Target, peptidyl-prolyl cis-trans isomerase Pin4: MAPKNNAKGGDKKGKGKDASEGDKGKGGGKGLKPATSINVRHILCEKFSKKEEALEKLRNGAKFDDVAREYSEDKARQGGSLGWKVRGSLNADFEKAAYELEPSTTANPKYVEVKTGFGYHIIMVEGRK

Starting nanobody, numbered sequentially along its chain: EVQLVESGGGLVQPGGSLRLSCAASGFTFSDYAMSWVRQAPGKGLEWIGTISKSGRTLYNPSLKSLVTISRDNSKNTLYLQMNSLRAEDTATYYCAASESVLMSPFDLGDAYWGQGTTVTVSS

Modelled complex:
Amino acid sequence: MAPKNNAKGGDKKGKGKDASEGDKGKGGGKGLKPATSINVRHILCEKFSKKEEALEKLRNGAKFDDVAREYSEDKARQGGSLGWKVRGSLNADFEKAAYELEPSTTANPKYVEVKTGFGYHIIMVEGRK
Amino acid sequence: EVQLVESGGGLVQPGGSLRLSCAASGFTFSDYAMSWVRQAPGKGLEWIGTISKSGRTLYNPSLKSLVTISRDNSKNTLYLQMNSLRAEDTATYYCAASESVLMSPFDLGDAYWGQGTTVTVSS
Repeated sequence: MAPKNNAKGGDKKGKGKDASEGDKGKGGGKGLKPATSINVRHILCEKFSKKEEALEKLRNGAKFDDVAREYSEDKARQGGSLGWKVRGSLNADFEKAAYELEPSTTANPKYVEVKTGFGYHIIMVEGRK
Repeated sequence: EVQLVESGGGLVQPGGSLRLSCAASGFTFSDYAMSWVRQAPGKGLEWIGTISKSGRTLYNPSLKSLVTISRDNSKNTLYLQMNSLRAEDTATYYCAASESVLMSPFDLGDAYWGQGTTVTVSS
């Protein structure tokens, strides 16, 4: 059974600054409406060379979820899917990049790269709400 | 059935060191990311750190210099080494197992949790 969460001060999750200046989005985020949750996939590779192989497959038209099943070191069997996640529930650097993405499909993905302490991520978003 | 059992807690003097263990069974340990989380009396859960299935670690920045997380996949065991312990480190320490390094340890639907082991730092 999960431990009881008895926080007195509450969780002061930062929302980030992606909506702070309105139209200041970067990397394809221009014109995005504010969102509090995203439906997100990623490919994680600890080694740079493996991440570059995954990117090459994506550039050549492979579906994002298929590349994730082959290359990802996280959630591979789910095609990299994390499902719907509320803002504040994911690694901060990953989440910041993910919230700037336009939604896309695994067959025609729009994606960005982020490095975290766990390695190299390729991120796509399938939905925002 | 999945079990995570923490051990190694107890009373320790300020400035001391302690190593906690988390023994795992009922799942393929080497396929999971593992985390340590603590809860001081009357406080919320505080993430300590996460170790990937390959052994790469990420720590809560406020605790990074005080803790080391390691795993031994051959023994299905996760470890937490704590040094220079202080009274504010008094807490119940939990291990958790998840399929993603990115998931919050507070997402109860996606993680397995241990029962906790209590560490008391007191003269």

All structures and binding outcomes here are computed predictions, untested by experiment.

## Variant 1

Problem: Should we expect aspartate in place of the binder's Ser100 and asparagine in place of its Val101 to change binding?

Solution: Yes, for the worse, the prediction says. Ser100 originally hydrogen-bonds to target Asp74, and Val101 rests against target Phe118. The variant has no reliable pose, but a carboxylate beside an acid and an amide beside an aromatic ring are both plausible mismatches.

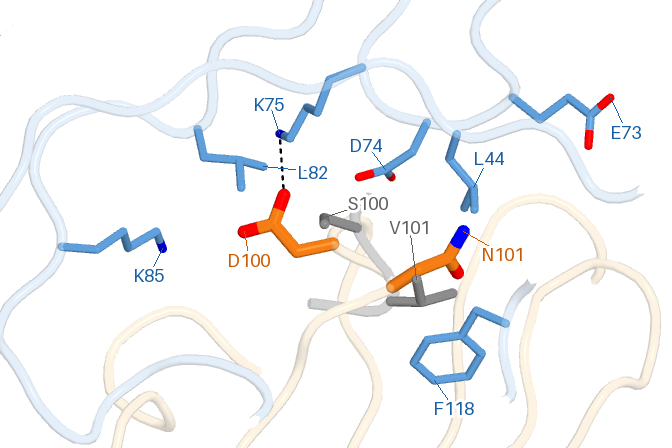
Aspartate in place of Ser100 and asparagine in place of Val101, old side chains gray and new orange, with target residues including Asp74 and Phe118 blue. Each close-up shows one of several predicted models, with close polar atoms joined by dashes; the description keeps to bonds found in a majority of the models.

## Variant 2

Problem: What do methionine in place of Leu102 and histidine in place of Phe106 do to the interaction?

Solution: They tighten the predicted interaction, giving a new running best. Met102 trades leucine's contacts with target His42 and Leu82 for target Phe118 and a backbone hydrogen bond with target Asn91. Position 106, previously without a steady partner, gains a backbone hydrogen bond to target Asn5. Either substitution could be responsible.

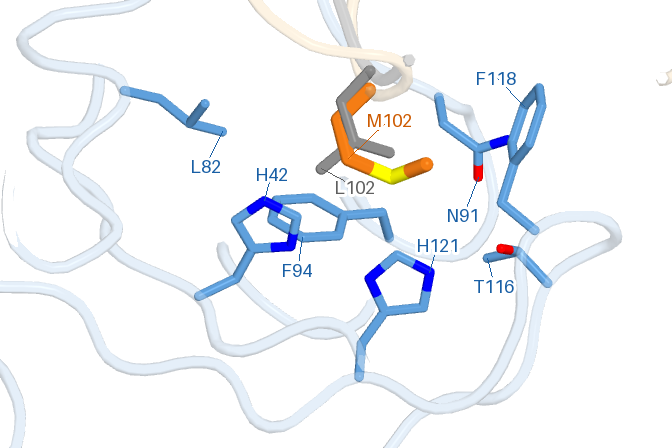
Methionine in place of Leu102, among target Asn91, Phe94 and His121.

## Variant 3

Problem: Do valine in place of Ser54 and asparagine in place of Ser100 cost anything?

Solution: Yes, much predicted binding is lost. Ser54 only grazes target Glu46, whereas Ser100 hydrogen-bonds to target Asp74, so position 100 seems to have more to lose. No dependable pose emerges to check this.

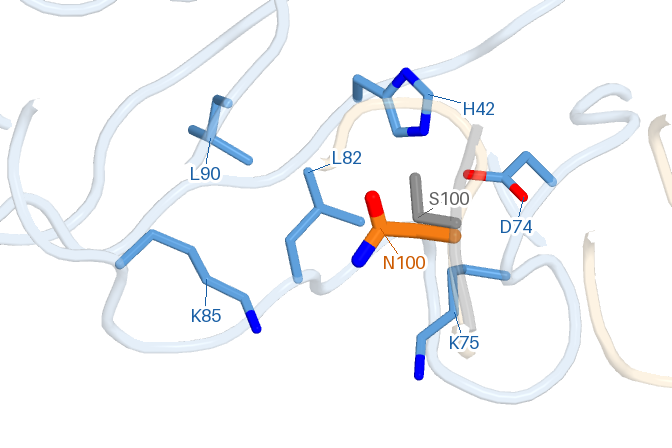
Asparagine in place of Ser100, near target Asp74 and Lys75.

## Variant 4

Problem: Are aspartate in place of Ser100 and asparagine in place of Asp107 bad news?

Solution: Yes, predicted binding suffers badly. Asp107 merely brushes target Asn5 and Ser89, so repulsion between Asp100 and target Asp74 is the likelier cause, though the new pose is uncertain.

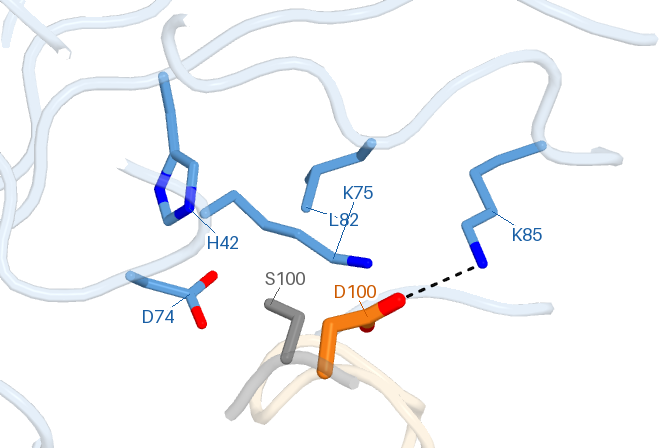
Aspartate in place of Ser100, near target Asp74 and Leu82.

## Variant 5

Problem: What happens with aspartate in place of Glu99 and isoleucine in place of Val101?

Solution: Modelled binding weakens. Asp99 keeps the salt bridge to target Lys75. Ile101 keeps valine's contacts and also presses against target Asp74, while binder Leu45 leaves target Pro3. The extra bulk may crowd the site, but the contacts give no clear explanation.

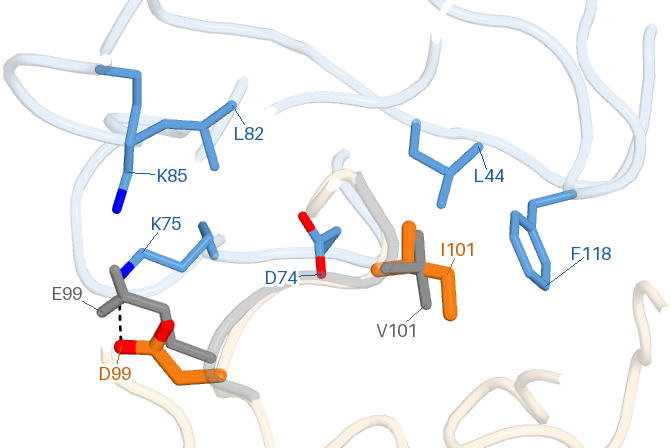
Aspartate in place of Glu99 and isoleucine in place of Val101, near target Asp74, Lys75 and Phe118.

## Variant 6

Problem: Do glycine in place of Ser100 and phenylalanine in place of His106 improve recognition?

Solution: No, predicted recognition worsens sharply, with no trustworthy pose. Glycine lacks a hydroxyl to offer target Asp74 and may slacken the CDR3 loop. Restoring phenylalanine may also forfeit the bond to target Asn5.

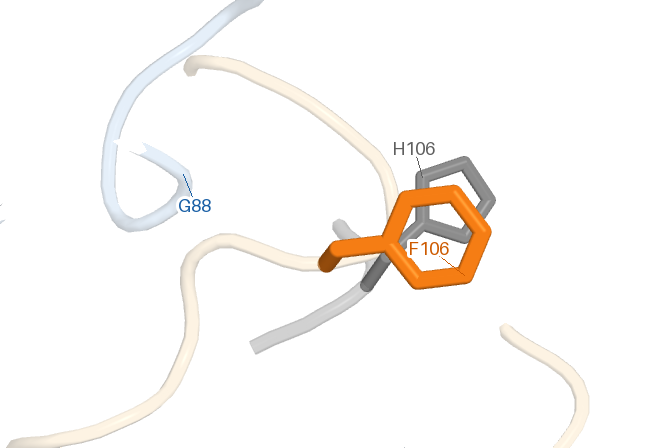
Phenylalanine in place of His106, laid onto the earlier pose near target Gly88.

## Variant 7

Problem: Should glutamine in place of Glu99 and tryptophan in place of Val101 leave binding intact, or change it?

Solution: Predicted binding changes, much for the worse. Glutamine removes the charge that pairs with target Lys75, and tryptophan may overfill valine's space beside target Phe118. Without a settled pose, both remain inferences.

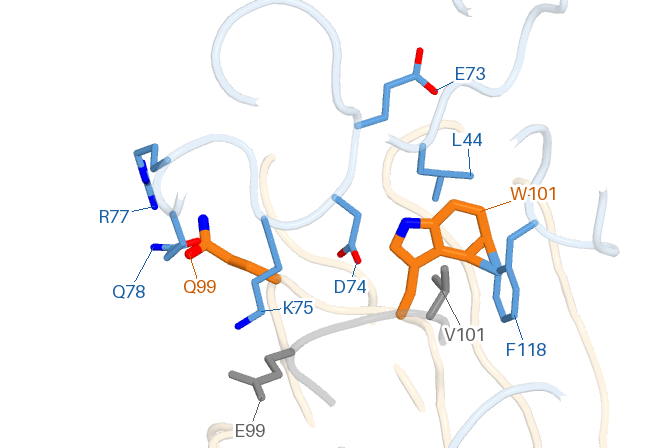
Glutamine in place of Glu99 and tryptophan in place of Val101, near target Lys75 and Phe118.

## Variant 8

Problem: What do aspartate in place of Glu99 and glycine in place of Ser100 do to the interaction?

Solution: They greatly loosen the modelled interaction, and the binder cannot be placed reliably. Aspartate retains the charge suited to target Lys75, so suspicion falls on losing serine's bond to target Asp74.

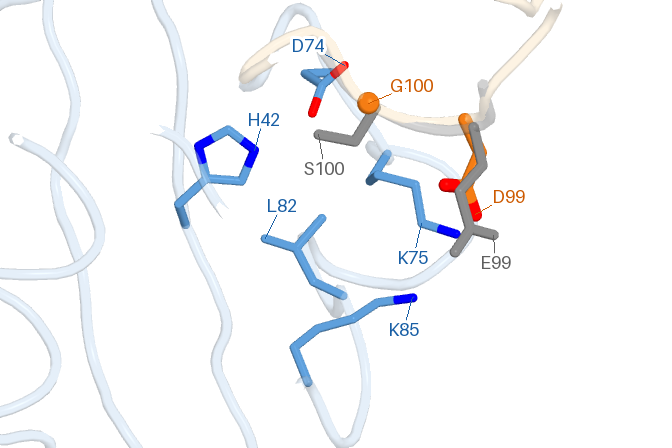
Aspartate in place of Glu99 and glycine in place of Ser100, laid onto the earlier pose near target Asp74 and Lys75.

## Variant 9

Problem: Do glutamate in place of Asp31 and leucine in place of Pro105 cost anything?

Solution: No, predicted binding gains, and both join the running best. Neither new residue steadily touches the target, and Asp31's salt bridge to target Arg77 disappears. Binder His106 takes over from Ser104 against target Ser89, and binder Leu108 reaches target Ala2. Removing proline may let CDR3 resettle, but direct contacts do not explain the gain.

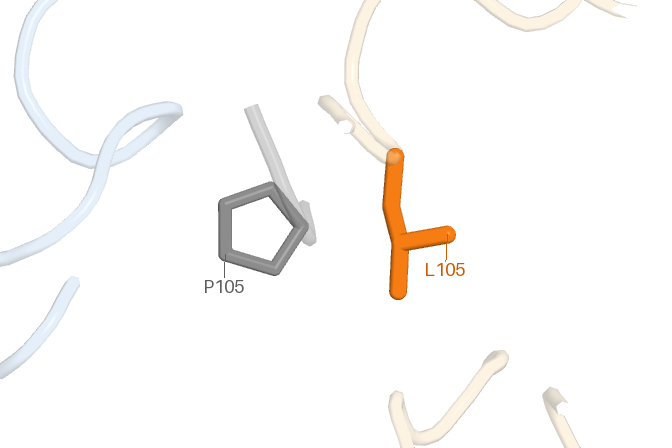
Leucine in place of Pro105, with the old binder laid onto the new pose and no target residue close enough to draw.

## Variant 10

Problem: Are valine in place of Leu58 and asparagine in place of Ser100 bad news?

Solution: Yes, computed binding suffers heavily. Val58 keeps contact with target Phe118 and adds target Gly117. Asn100 lies against target Lys75 and Leu82 but lacks serine's hydrogen bond to target Asp74, suggesting that polarity alone is insufficient. Binder Asp110 also loses a salt bridge to target Lys85.

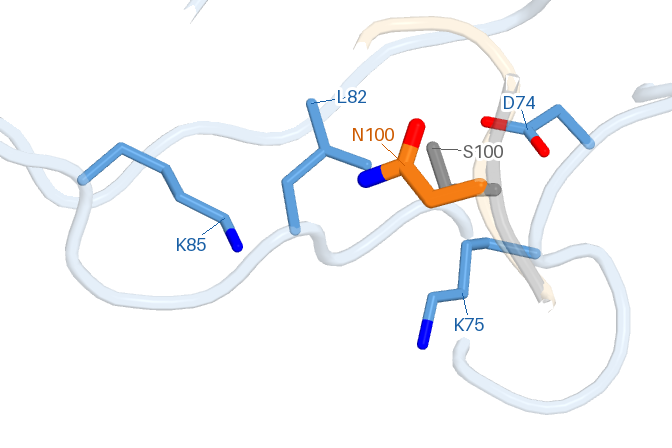
Asparagine in place of Ser100 near target Asp74 and Leu82, with the old binder laid onto the new pose.

## Variant 11

Problem: What happens with asparagine in place of Ser100 and aspartate in place of Ser104?

Solution: Predicted binding gets far weaker, and no convincing pose remains. Ser104 only skims target Lys85 and Ser89, so losing Ser100's bond to target Asp74 is the simpler explanation, although the added charge may contribute.

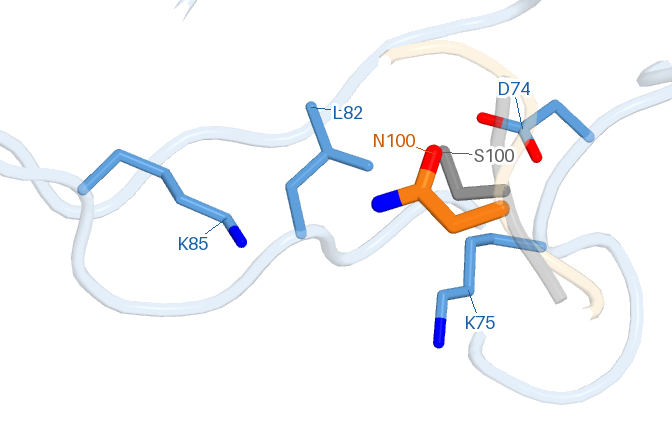
Asparagine in place of Ser100, near target Asp74 and Lys85.

## Variant 12

Problem: Do valine in place of Leu58 and aspartate in place of Glu99 improve recognition?

Solution: Yes, predicted recognition improves, making this the running best. In a shifted pose, Val58 touches target Gly117 as well as Phe118, and Asp99 adds packing to the salt bridge with target Lys75. Binder Leu108 leaves target Ala2. Shorter side chains may allow a closer fit, though neither earns sole credit. Variant 10 also carries Val58, which points to Asn100 as its trouble.

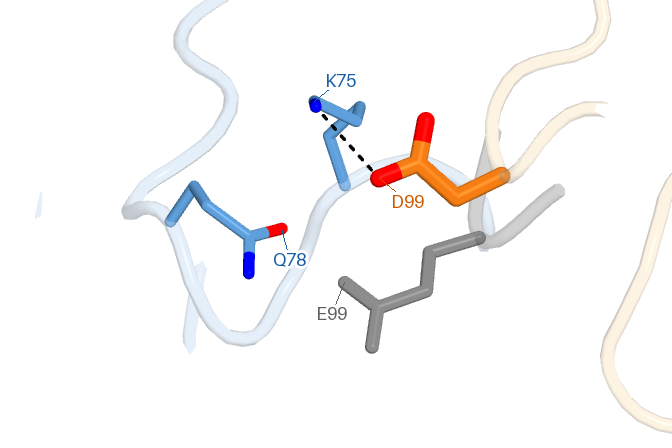
Aspartate in place of Glu99, near target Lys75 and Gln78.

## Variant 13

Problem: Should isoleucine in place of both Met102 and Ser104 leave binding intact, or change it?

Solution: Modelled binding changes for the worse. In the running best, Met102 nestles among target His42, Leu82, Leu90 and Phe94. As the pose shifts, Ile102 exchanges target His42 and Leu90 for Asn91 and His121, while Ile104 gains a backbone hydrogen bond with target Ser89. Branched isoleucine may fit this largely hydrophobic pocket less well than flexible methionine.

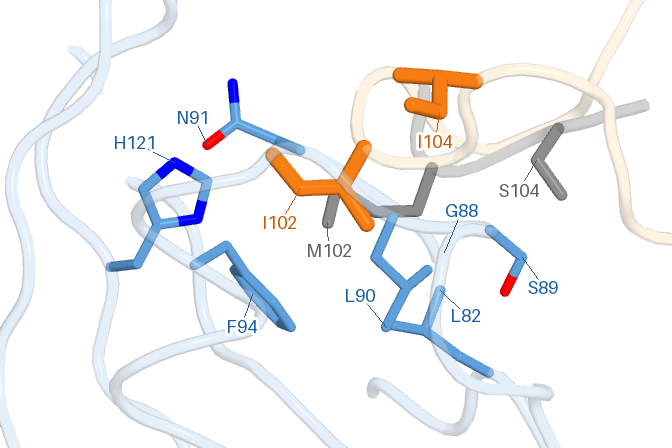
Isoleucine in place of Met102 and Ser104, near target Ser89, Asn91 and Phe94.

## Variant 14

Problem: What do asparagine in place of Lys53 and leucine in place of Arg56 do to the interaction?

Solution: They loosen the predicted interaction severely. Position 53 hardly reaches target Glu73 either way. Leu56 still meets target Phe118 but cannot reproduce arginine's hydrogen bond to the backbone of target Gly117. The pose moves and binder Ser54 loses its bond to target Glu46, suggesting that CDR2's polar contacts help position the binder.

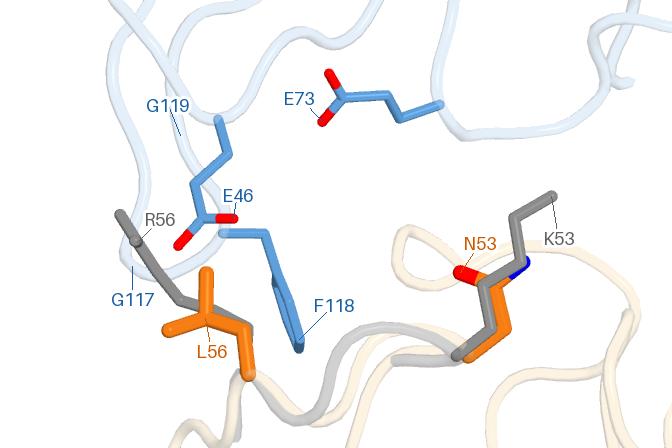
Asparagine in place of Lys53 and leucine in place of Arg56, near target Glu46, Glu73 and Phe118.

## Variant 15

Problem: Do phenylalanine in place of Val58 and glutamine in place of Ser104 cost anything?

Solution: Yes, a great deal of predicted binding. The binder adopts a different pose, where Phe58 keeps target Phe118 but loses Gly117, and Gln104 finds no steady partner. The ring may be too large for a site that accepts valine or leucine.

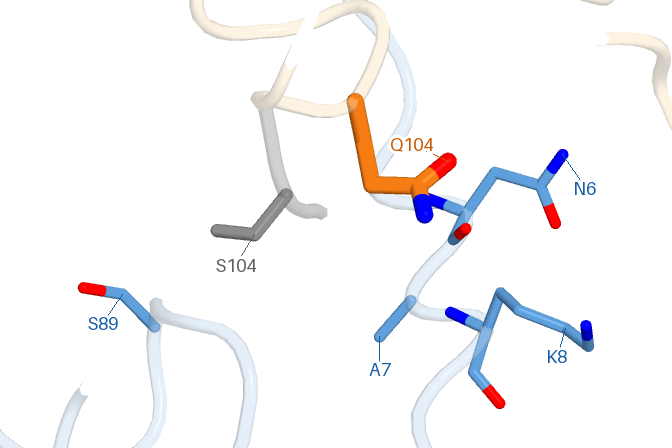
Glutamine in place of Ser104, with target Asn6, Lys8 and Ser89.

## Variant 16

Problem: Are asparagine in place of Ser100 and isoleucine in place of Ser104 bad news?

Solution: Yes, expected binding suffers greatly. In a shifted pose, Ile104 gains a backbone hydrogen bond with target Ser89 and packs along target Leu90 and Asn91, but Asn100 again lacks the bond to target Asp74. The added contacts apparently cannot compensate.

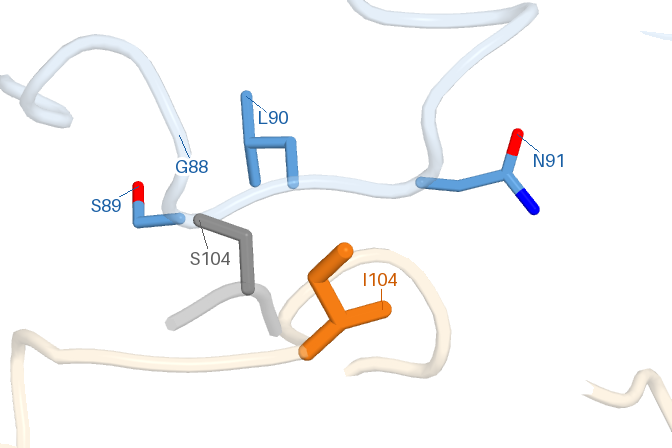
Isoleucine in place of Ser104, beside target Ser89, Leu90 and Asn91.

## Variant 17

Problem: What happens with glutamine in place of Asp99 and tyrosine in place of Val101?

Solution: Computed binding gets much weaker. Gln99 loses the salt bridge to target Lys75. Tyr101 touches target Leu44 and Phe118 but loses the backbone hydrogen bond to target Asp74, perhaps because its bulk displaces the loop.

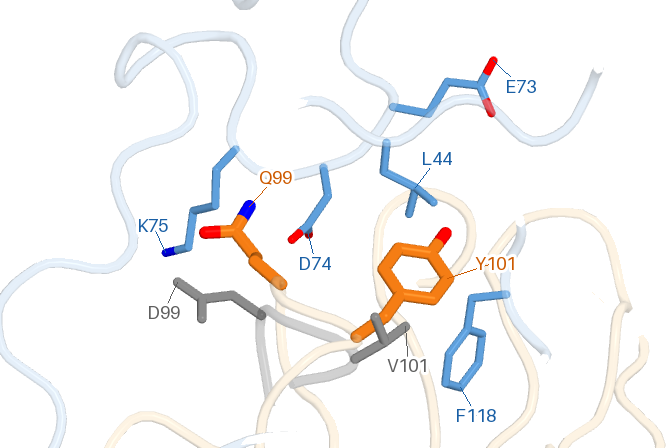
Glutamine in place of Asp99 and tyrosine in place of Val101, near target Leu44, Lys75 and Phe118.

## Variant 18

Problem: Do arginine in place of Ser100 and leucine in place of His106 improve recognition?

Solution: No, predicted recognition is far worse, with no credible pose. Arginine complements target Asp74 in charge but is probably too long for serine's space. Leucine may also disturb histidine's packing against target Val86 and Ser89.

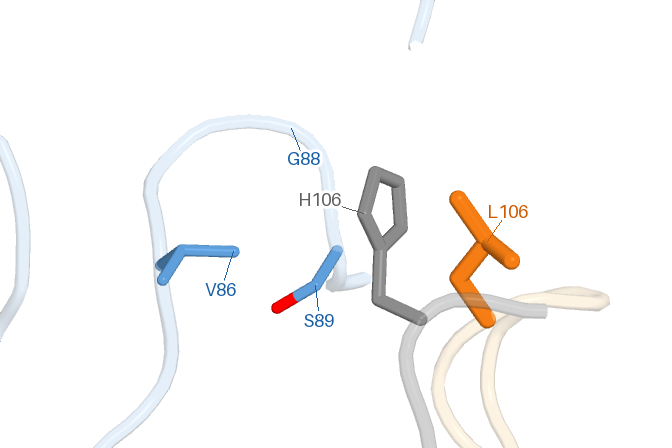
Leucine in place of His106, laid onto the earlier pose near target Val86 and Ser89.

## The overall best

Variant 12 is predicted to bind far better than the start. It carries Glu31, Val58, Asp99, Met102, Leu105 and His106.

Its sequence: EVQLVESGGGLVQPGGSLRLSCAASGFTFSEYAMSWVRQAPGKGLEWIGTISKSGRTVYNPSLKSLVTISRDNSKNTLYLQMNSLRAEDTATYYCAASDSVMMSLHDLGDAYWGQGTTVTVSS

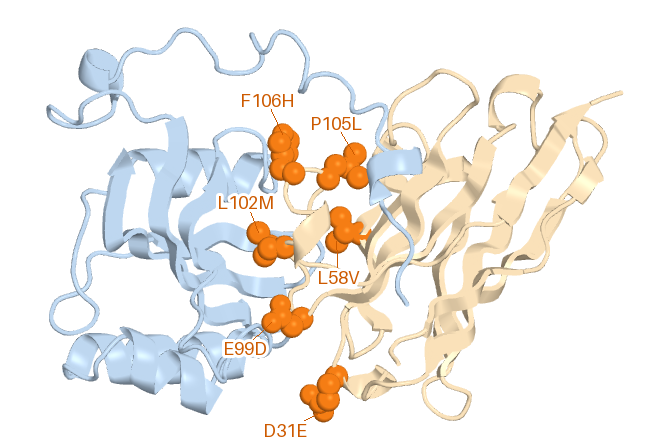
The final complex, target pale blue and binder pale orange, with side chains that differ from the start as orange spheres.

The predictions favor an interface carried by binder positions 99 to 102: an acid at 99 for target Lys75, serine at 100 for target Asp74, compact valine at 101 against target Phe118, and a flexible hydrophobe at 102 beside target Leu82 and Phe94. In CDR2, they favor Ser54 and Arg56 hydrogen-bonding to target Glu46 and Gly117, with a modest aliphatic side chain at 58.

Because substitutions come in pairs, each preference is an inference. The most consistent warning is against replacing Ser100, since every variant that does so fares worse. The predictions also disfavor variants that neutralize 99, enlarge 101, put an aromatic ring at 58 or remove the hydrogen-bonding side chain at 56.